Mutating a minibinder against a putative pterin-4-alpha-carbinolamine dehydratase

This site posed a mixed chemical problem: a largely hydrophobic helix face, dotted with polar and charged groups, lay beside a strand with backbone available for hydrogen bonding. A binder had to cover the greasy surface without stranding the polar groups. The target was a putative pterin-4-alpha-carbinolamine dehydratase from Bacteroidota, and the binder was a 92-residue miniprotein. All structures and binding effects here were computed, not measured.

Target sequence: MKIYDKTTAQSLLAELKDWIFENDGIEKKFEFKNFNQALAFIVQVGLLAETKNHHPELYNIYNKVSIRLSTHDAKGVTDKDFDLAKAIEKLF

Starting binder, the first lead: MPTLDELLDELMEAWIETPDLNDPKIQAVFDKFEAVMEAGGEKLLEEAAANFIENPDPAKAEIKVRGDSPEDRQNWRNLGIYAAFVIIESRR

This is the structural model for those sequences.
């Protein structure tokens, strides 16, 4: 399991639009046209998380969804977090 | 009659095969969710939602899920069931 420092994580984030490194995790805020579209995204994120056995922190208010990825056991960002972030980007 | 957890597993299997919520196989799973919810699944949904809905006011409803514990992973599954129900309601 590879743990990334901030500099390495930020370099890898350059390939992902609008993800930031913050508080030993990576995070992106998504905005949708309405609540139903936000929930459709959320259910697909949940399905991805179950498939990969790796779950994000998720926060939703109406049409806005914040996704935060970190690996709790590693106390930081790992390749699991980037793999899931890339998969989530394909849903958006 | 299948349980909501069994339907979530069926949804996951169909979605893994074809990751498109509009696919007819996935819509058929949503039809099964609808039948279970009409048969009294609303109570199960309310119990599941209590673990991740932070504010019950519809105008301020917030969803917050973490993935660090067995309980958090169950919350992700319950969120998937909740999201499926809301998607079904929006089809009407």

Each mutant was made from, and compared with, the current lead, meaning the best design at that point. All mutations were in the binder.

1. V65G reduced predicted target engagement relative to the current lead. Binder V65, in strand 1, had made a backbone hydrogen bond with target L58, whereas the mutant could not be placed reliably on the target. Glycine can form the same bond, so its flexibility may have made the strand harder to hold in position.

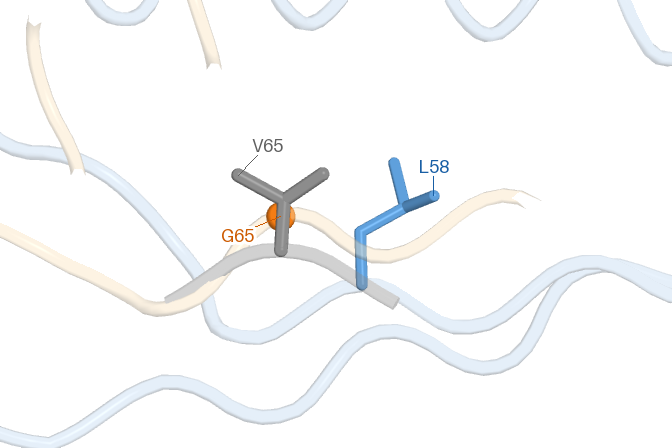
V65G beside target L58, with the old side chain in gray, the new one in orange and target residues in blue. The close-ups each come from a single predicted structure, whose polar contacts are dashed; the text goes by what most predictions agree on, which may be fewer bonds.

2. Here's what W76L did: it sharply lowered predicted affinity. From helix 4, binder W76 had covered target V45, G46, H55, P56 and L58 and donated a hydrogen bond to the P56 backbone. No trustworthy pose emerged with leucine, which was probably too small to span this patch between the target's helix and strand.

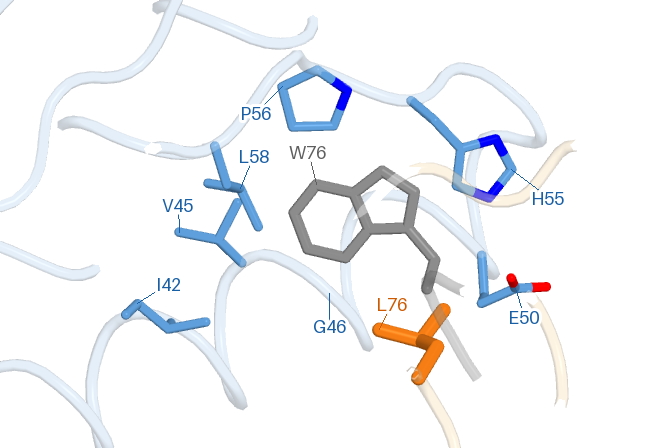
W76L among target I42, V45, G46, E50, H55, P56 and L58.

3. The Y82V mutant's engagement was predicted to fade. Binder Y82, in helix 4, had rested against target L39, and the mutant's binding mode was uncertain. Valine has less reach than tyrosine and its beta branching suits helices poorly, so either property could have contributed.

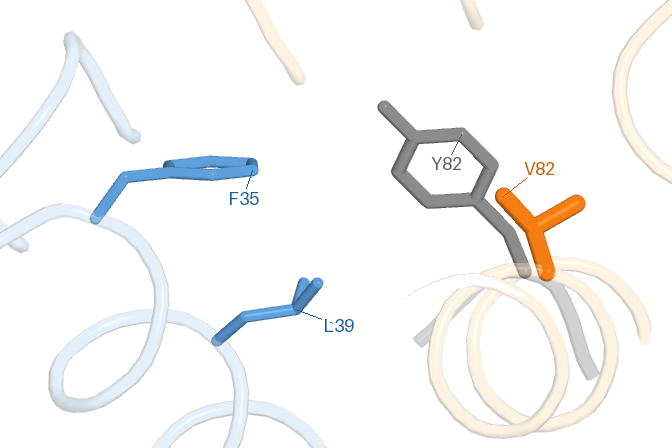
Y82V near target F35 and L39.

4. For L11N, computed affinity was far lower than the lead's. Binder L11, in helix 1, had packed against target L47, and the mutant gave no dependable complex. A polar amide was probably a poor partner for that leucine, since burying it would cost hydrogen bonds to water.

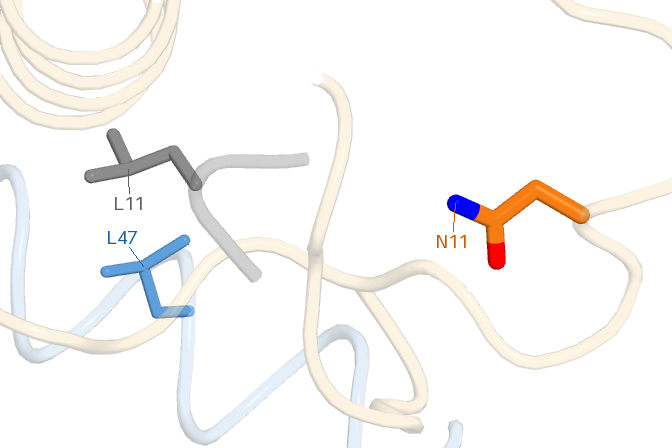
L11N near target L47, with the mutant laid onto the earlier design's pose.

5. The effect of A83L was a drop in modelled engagement. Binder A83, in helix 4, had sat against target L39 and V43. With leucine the placement became uncertain, possibly because the helices approached too closely there to admit a larger side chain. The starting design remained the lead.

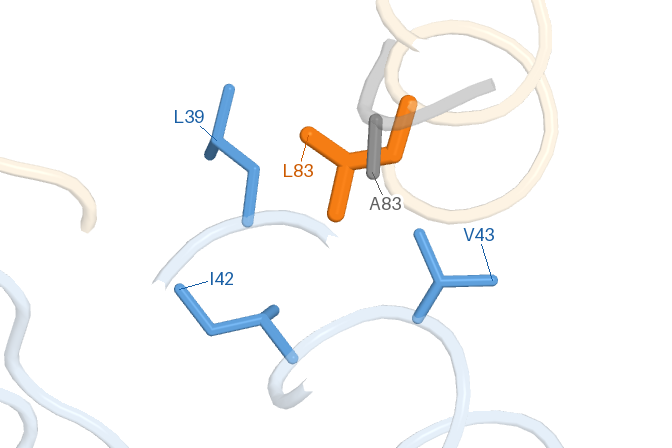
A83L beside target L39, I42 and V43.

6. K64R raised this binder's predicted affinity. Both lysine and arginine lay against target Y59 from strand 1, so the contacts alone did not explain the gain. Arginine's flat guanidinium group may have suited the aromatic ring better. K64R was carried forward in the new lead.

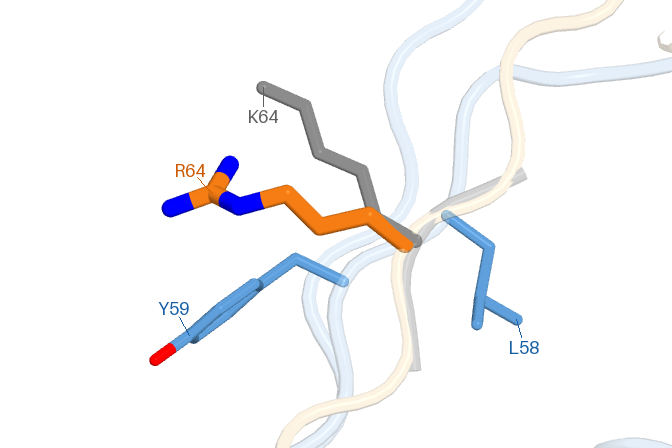
K64R beside target L58 and Y59.

7. The L8W mutant's engagement was predicted to intensify greatly. In helix 1, binder L8 had only grazed target L47, but tryptophan packed against V43, L47 and E50 and hydrogen-bonded to E50. The indole apparently filled unused space while offering its NH to the carboxylate. Elsewhere, binder I87 gained contact with target L39 and A40, binder A83 lost target V43, and binder D9 came near the like-charged target E50. The lead now carried L8W+K64R.

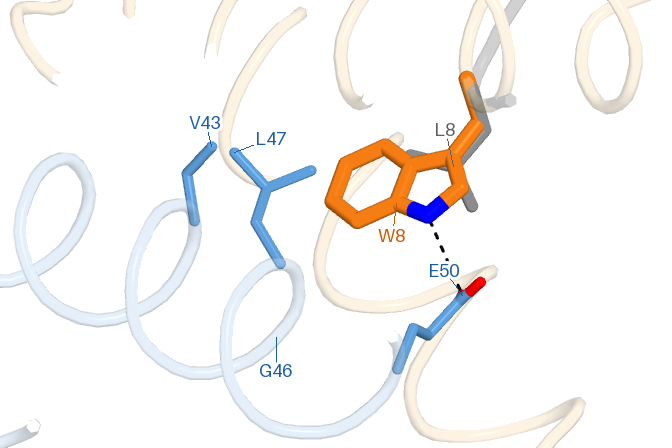
L8W against target V43, G46, L47 and E50.

8. With L79F, computed affinity came out far below the new lead's. Binder L79, in helix 4, had touched target I42, and phenylalanine reached both I42 and L58. Meanwhile, binder W8 traded packing on target E50 for G46. The added contact may have reflected crowding, with the rigid ring disturbing the fit nearby.

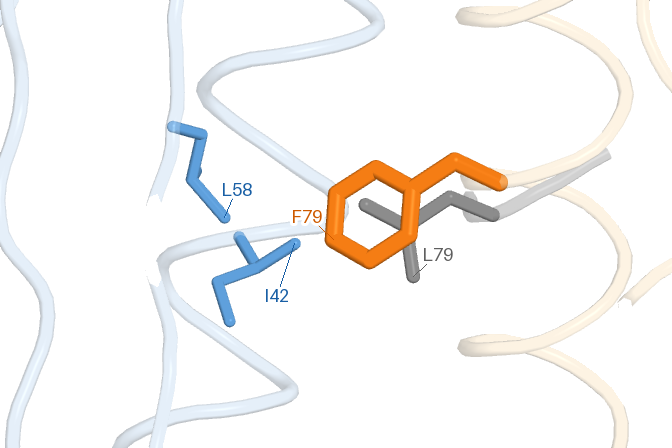
L79F beside target I42 and L58.

9. W15M greatly reduced predicted engagement relative to the current lead. Binder W15, in helix 1, had spread over target Q44, L47, L48 and L91 and hydrogen-bonded to Q44. Methionine kept only L47, and binder W8 also stopped packing on target E50. A slender chain apparently could not replace the indole's broad surface and hydrogen bond donor.

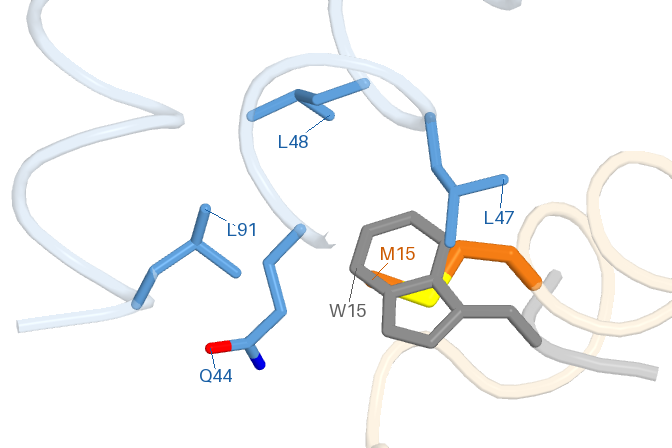
W15M among target Q44, L47, L48 and L91.

10. Here's what W76L did in the L8W+K64R background: it lowered predicted affinity. Leucine retained target G46, H55 and P56 but lost V45, L58 and the hydrogen bond to P56, while binder W8 gained target G46. The penalty was milder than in the starting design, perhaps because the improved interface helped hold the binder in place.

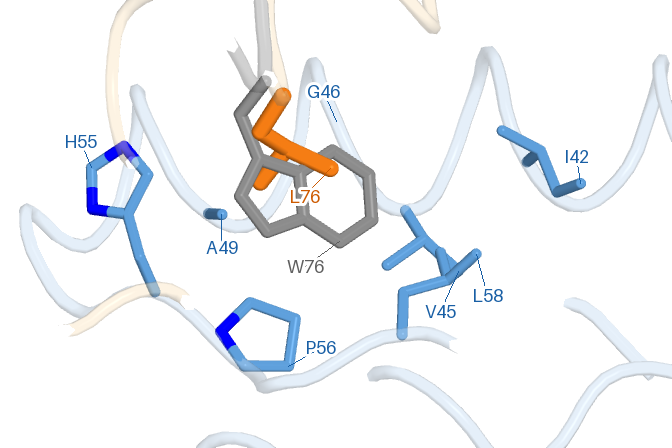
W76L among target I42, V45, G46, A49, H55, P56 and L58.

11. The G80A mutant's engagement was expected to weaken. Binder G80, in helix 4, had lightly brushed target V43. Alanine brushed both V43 and G46, and binder W76 gained target I42, so the contacts offered no clear cause. Alanine usually stabilizes helices, but even a methyl group may have hindered close approach here.

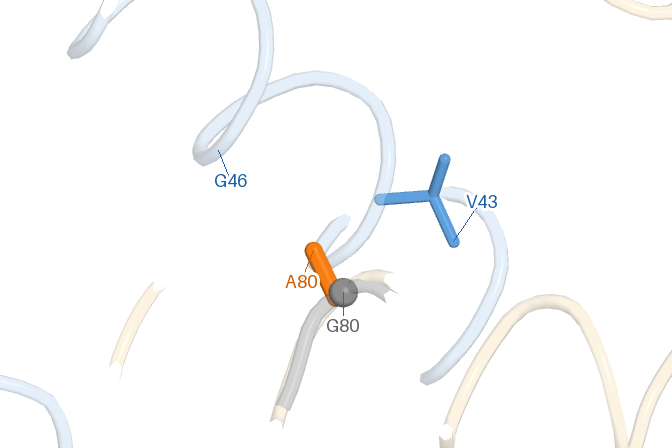
G80A facing target V43 and G46.

12. For R66P, modelled affinity was much lower than the lead's. Binder R66, in the loop after strand 1, had made marginal contact with target P56 and E57, and proline skimmed only E57. Binder V65 gained packing on target L58, while binder W8 lost its packing on E50. Proline's restricted backbone and missing NH plausibly distorted the end of the paired strand.

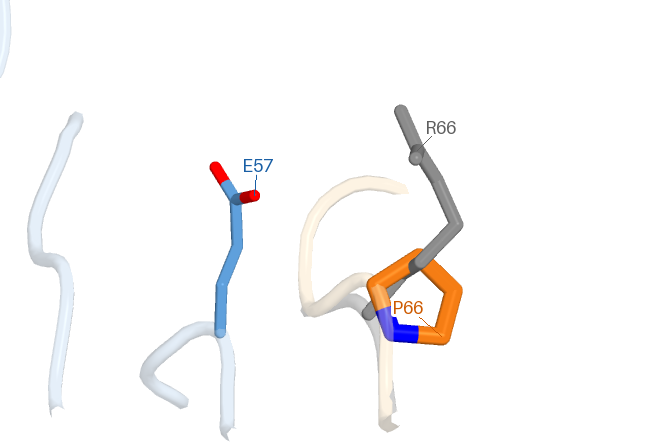
R66P near target E57.

13. The effect of V65Y was a large fall in predicted engagement. The backbone hydrogen bond to target L58 survived, and the only contact lost was binder W8's packing on target E50. That left the size of the fall unexplained, although a bulky ring may have been hard to accommodate on this strand.

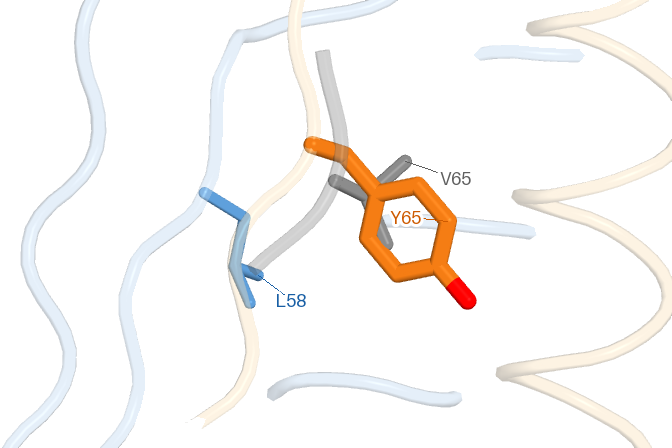
V65Y beside target L58.

14. R66M left computed affinity about unchanged. Methionine settled against target E57, where arginine had only skirted P56 and E57. The positive charge therefore seemed dispensable, which supported a backbone explanation for the proline result. The mutation was not kept.

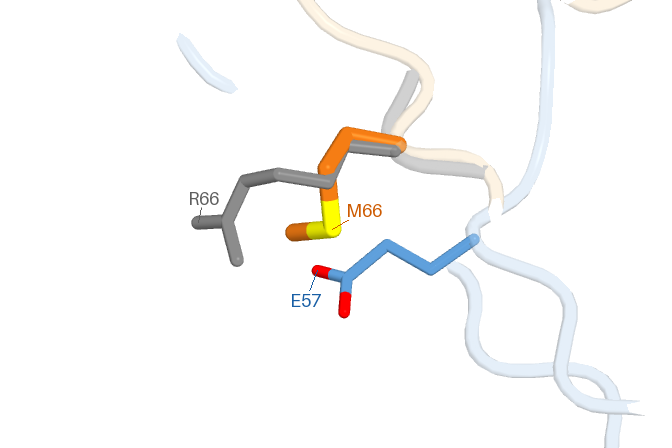
R66M near target E57.

15. The E62K mutant's engagement was predicted to decline. Binder E62, in the loop before strand 1, had packed against target Y59 and I61 and hydrogen-bonded to Y59. Lysine preserved that packing but lost the bond, and binder W8 lost its packing on target E50. The tyrosine probably preferred a hydrogen bond acceptor, which a lysine side chain cannot supply.

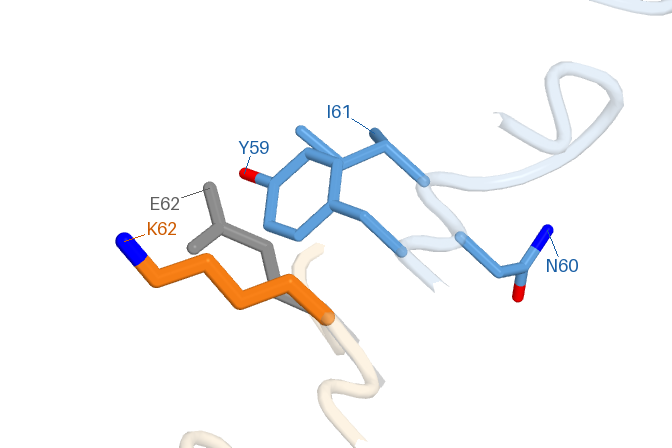
E62K beside target Y59, N60 and I61.

16. With A84I, computed affinity was higher than the current lead's. In helix 4, binder A84 had scarcely reached target V43, whereas isoleucine packed against it, presumably burying more hydrophobic surface. Binder W8 lost its packing on target E50 here too, so that loss alone was unlikely to explain the earlier setbacks. The lead became L8W+K64R+A84I.

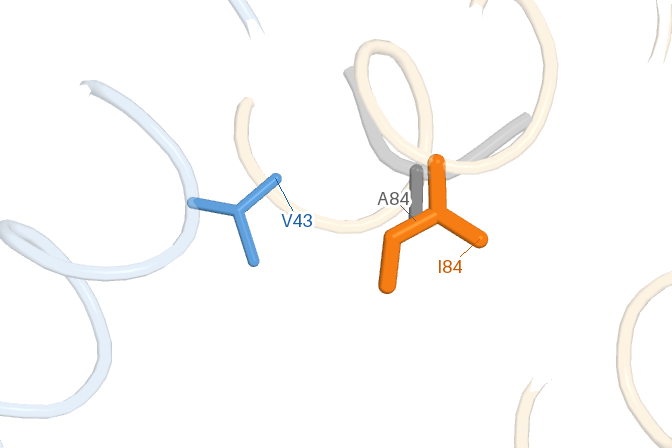
A84I facing target V43.

17. V65L gave predicted engagement comparable to the current lead's. Leucine maintained valine's backbone hydrogen bond with target L58. Taken with glycine and tyrosine, this suggested that a medium aliphatic side chain suited the position and that beta branching was optional. Valine was retained.

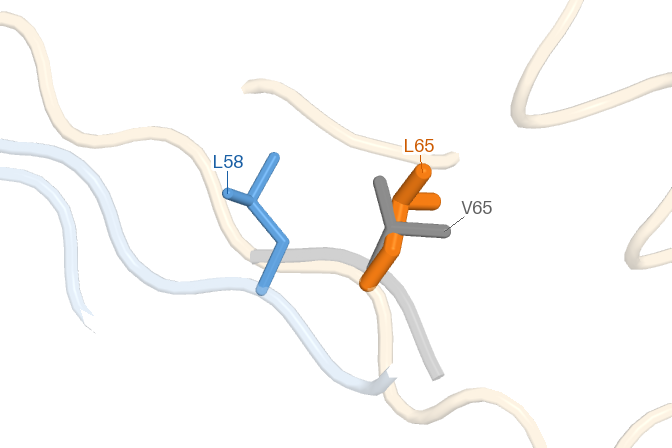
V65L beside target L58.

18. Here's what W76F did: it kept predicted affinity roughly level. Phenylalanine covered target V45, G46, H55, P56 and L58, as tryptophan had, without the hydrogen bond to P56. Binder W8 gained packing on target G46 and E50, and binder V65 on target L58. Aromatic coverage seemed to matter more than the bond, although those gains may have compensated. The lead kept tryptophan.

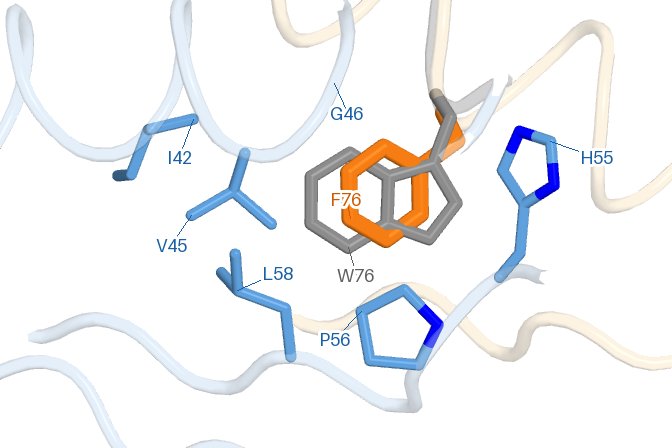
W76F among target I42, V45, G46, H55, P56 and L58.

The best design overall was L8W+K64R+A84I, with a confidently modelled interface and far better predicted binding than the start.

Final sequence: MPTLDELWDELMEAWIETPDLNDPKIQAVFDKFEAVMEAGGEKLLEEAAANFIENPDPAKAEIRVRGDSPEDRQNWRNLGIYAIFVIIESRR

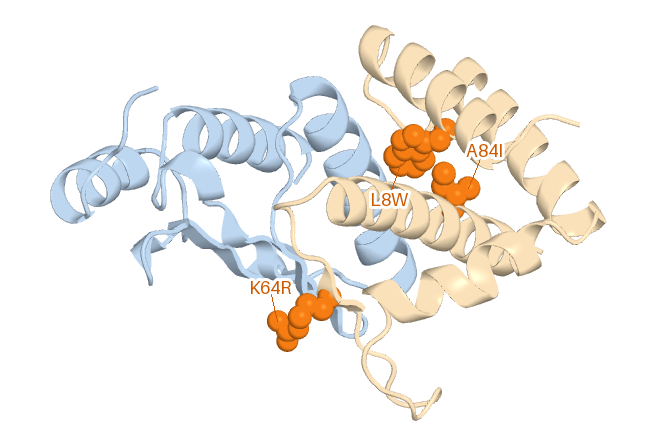
The final complex, with the target in pale blue, the binder in pale orange and the side chains changed by L8W+K64R+A84I as orange spheres.

Along the target helix around V43 and L47, the predictions favored broad hydrophobic coverage: leucine at binder position 11, isoleucine at 84, and tryptophans at 8 and 15, which also hydrogen-bonded to target E50 and Q44, respectively. The patch between the target's helix and strand called for an aromatic ring at binder position 76, either tryptophan or phenylalanine. Along the strand, the models favored backbone pairing with target L58 and N60, valine or leucine at binder position 65, and binder E62 and R64 against target Y59. Binder position 66 accepted arginine or methionine.

Extra bulk helped only in certain places, and the predictions preferred binder L79, G80 and A83 to the larger residues tried there. They also argued against glycine or tyrosine at 65, proline at 66, charge reversal at 62, a polar amide at 11, and replacing the aromatic rings at 15, 76 or 82 with smaller, nonaromatic side chains.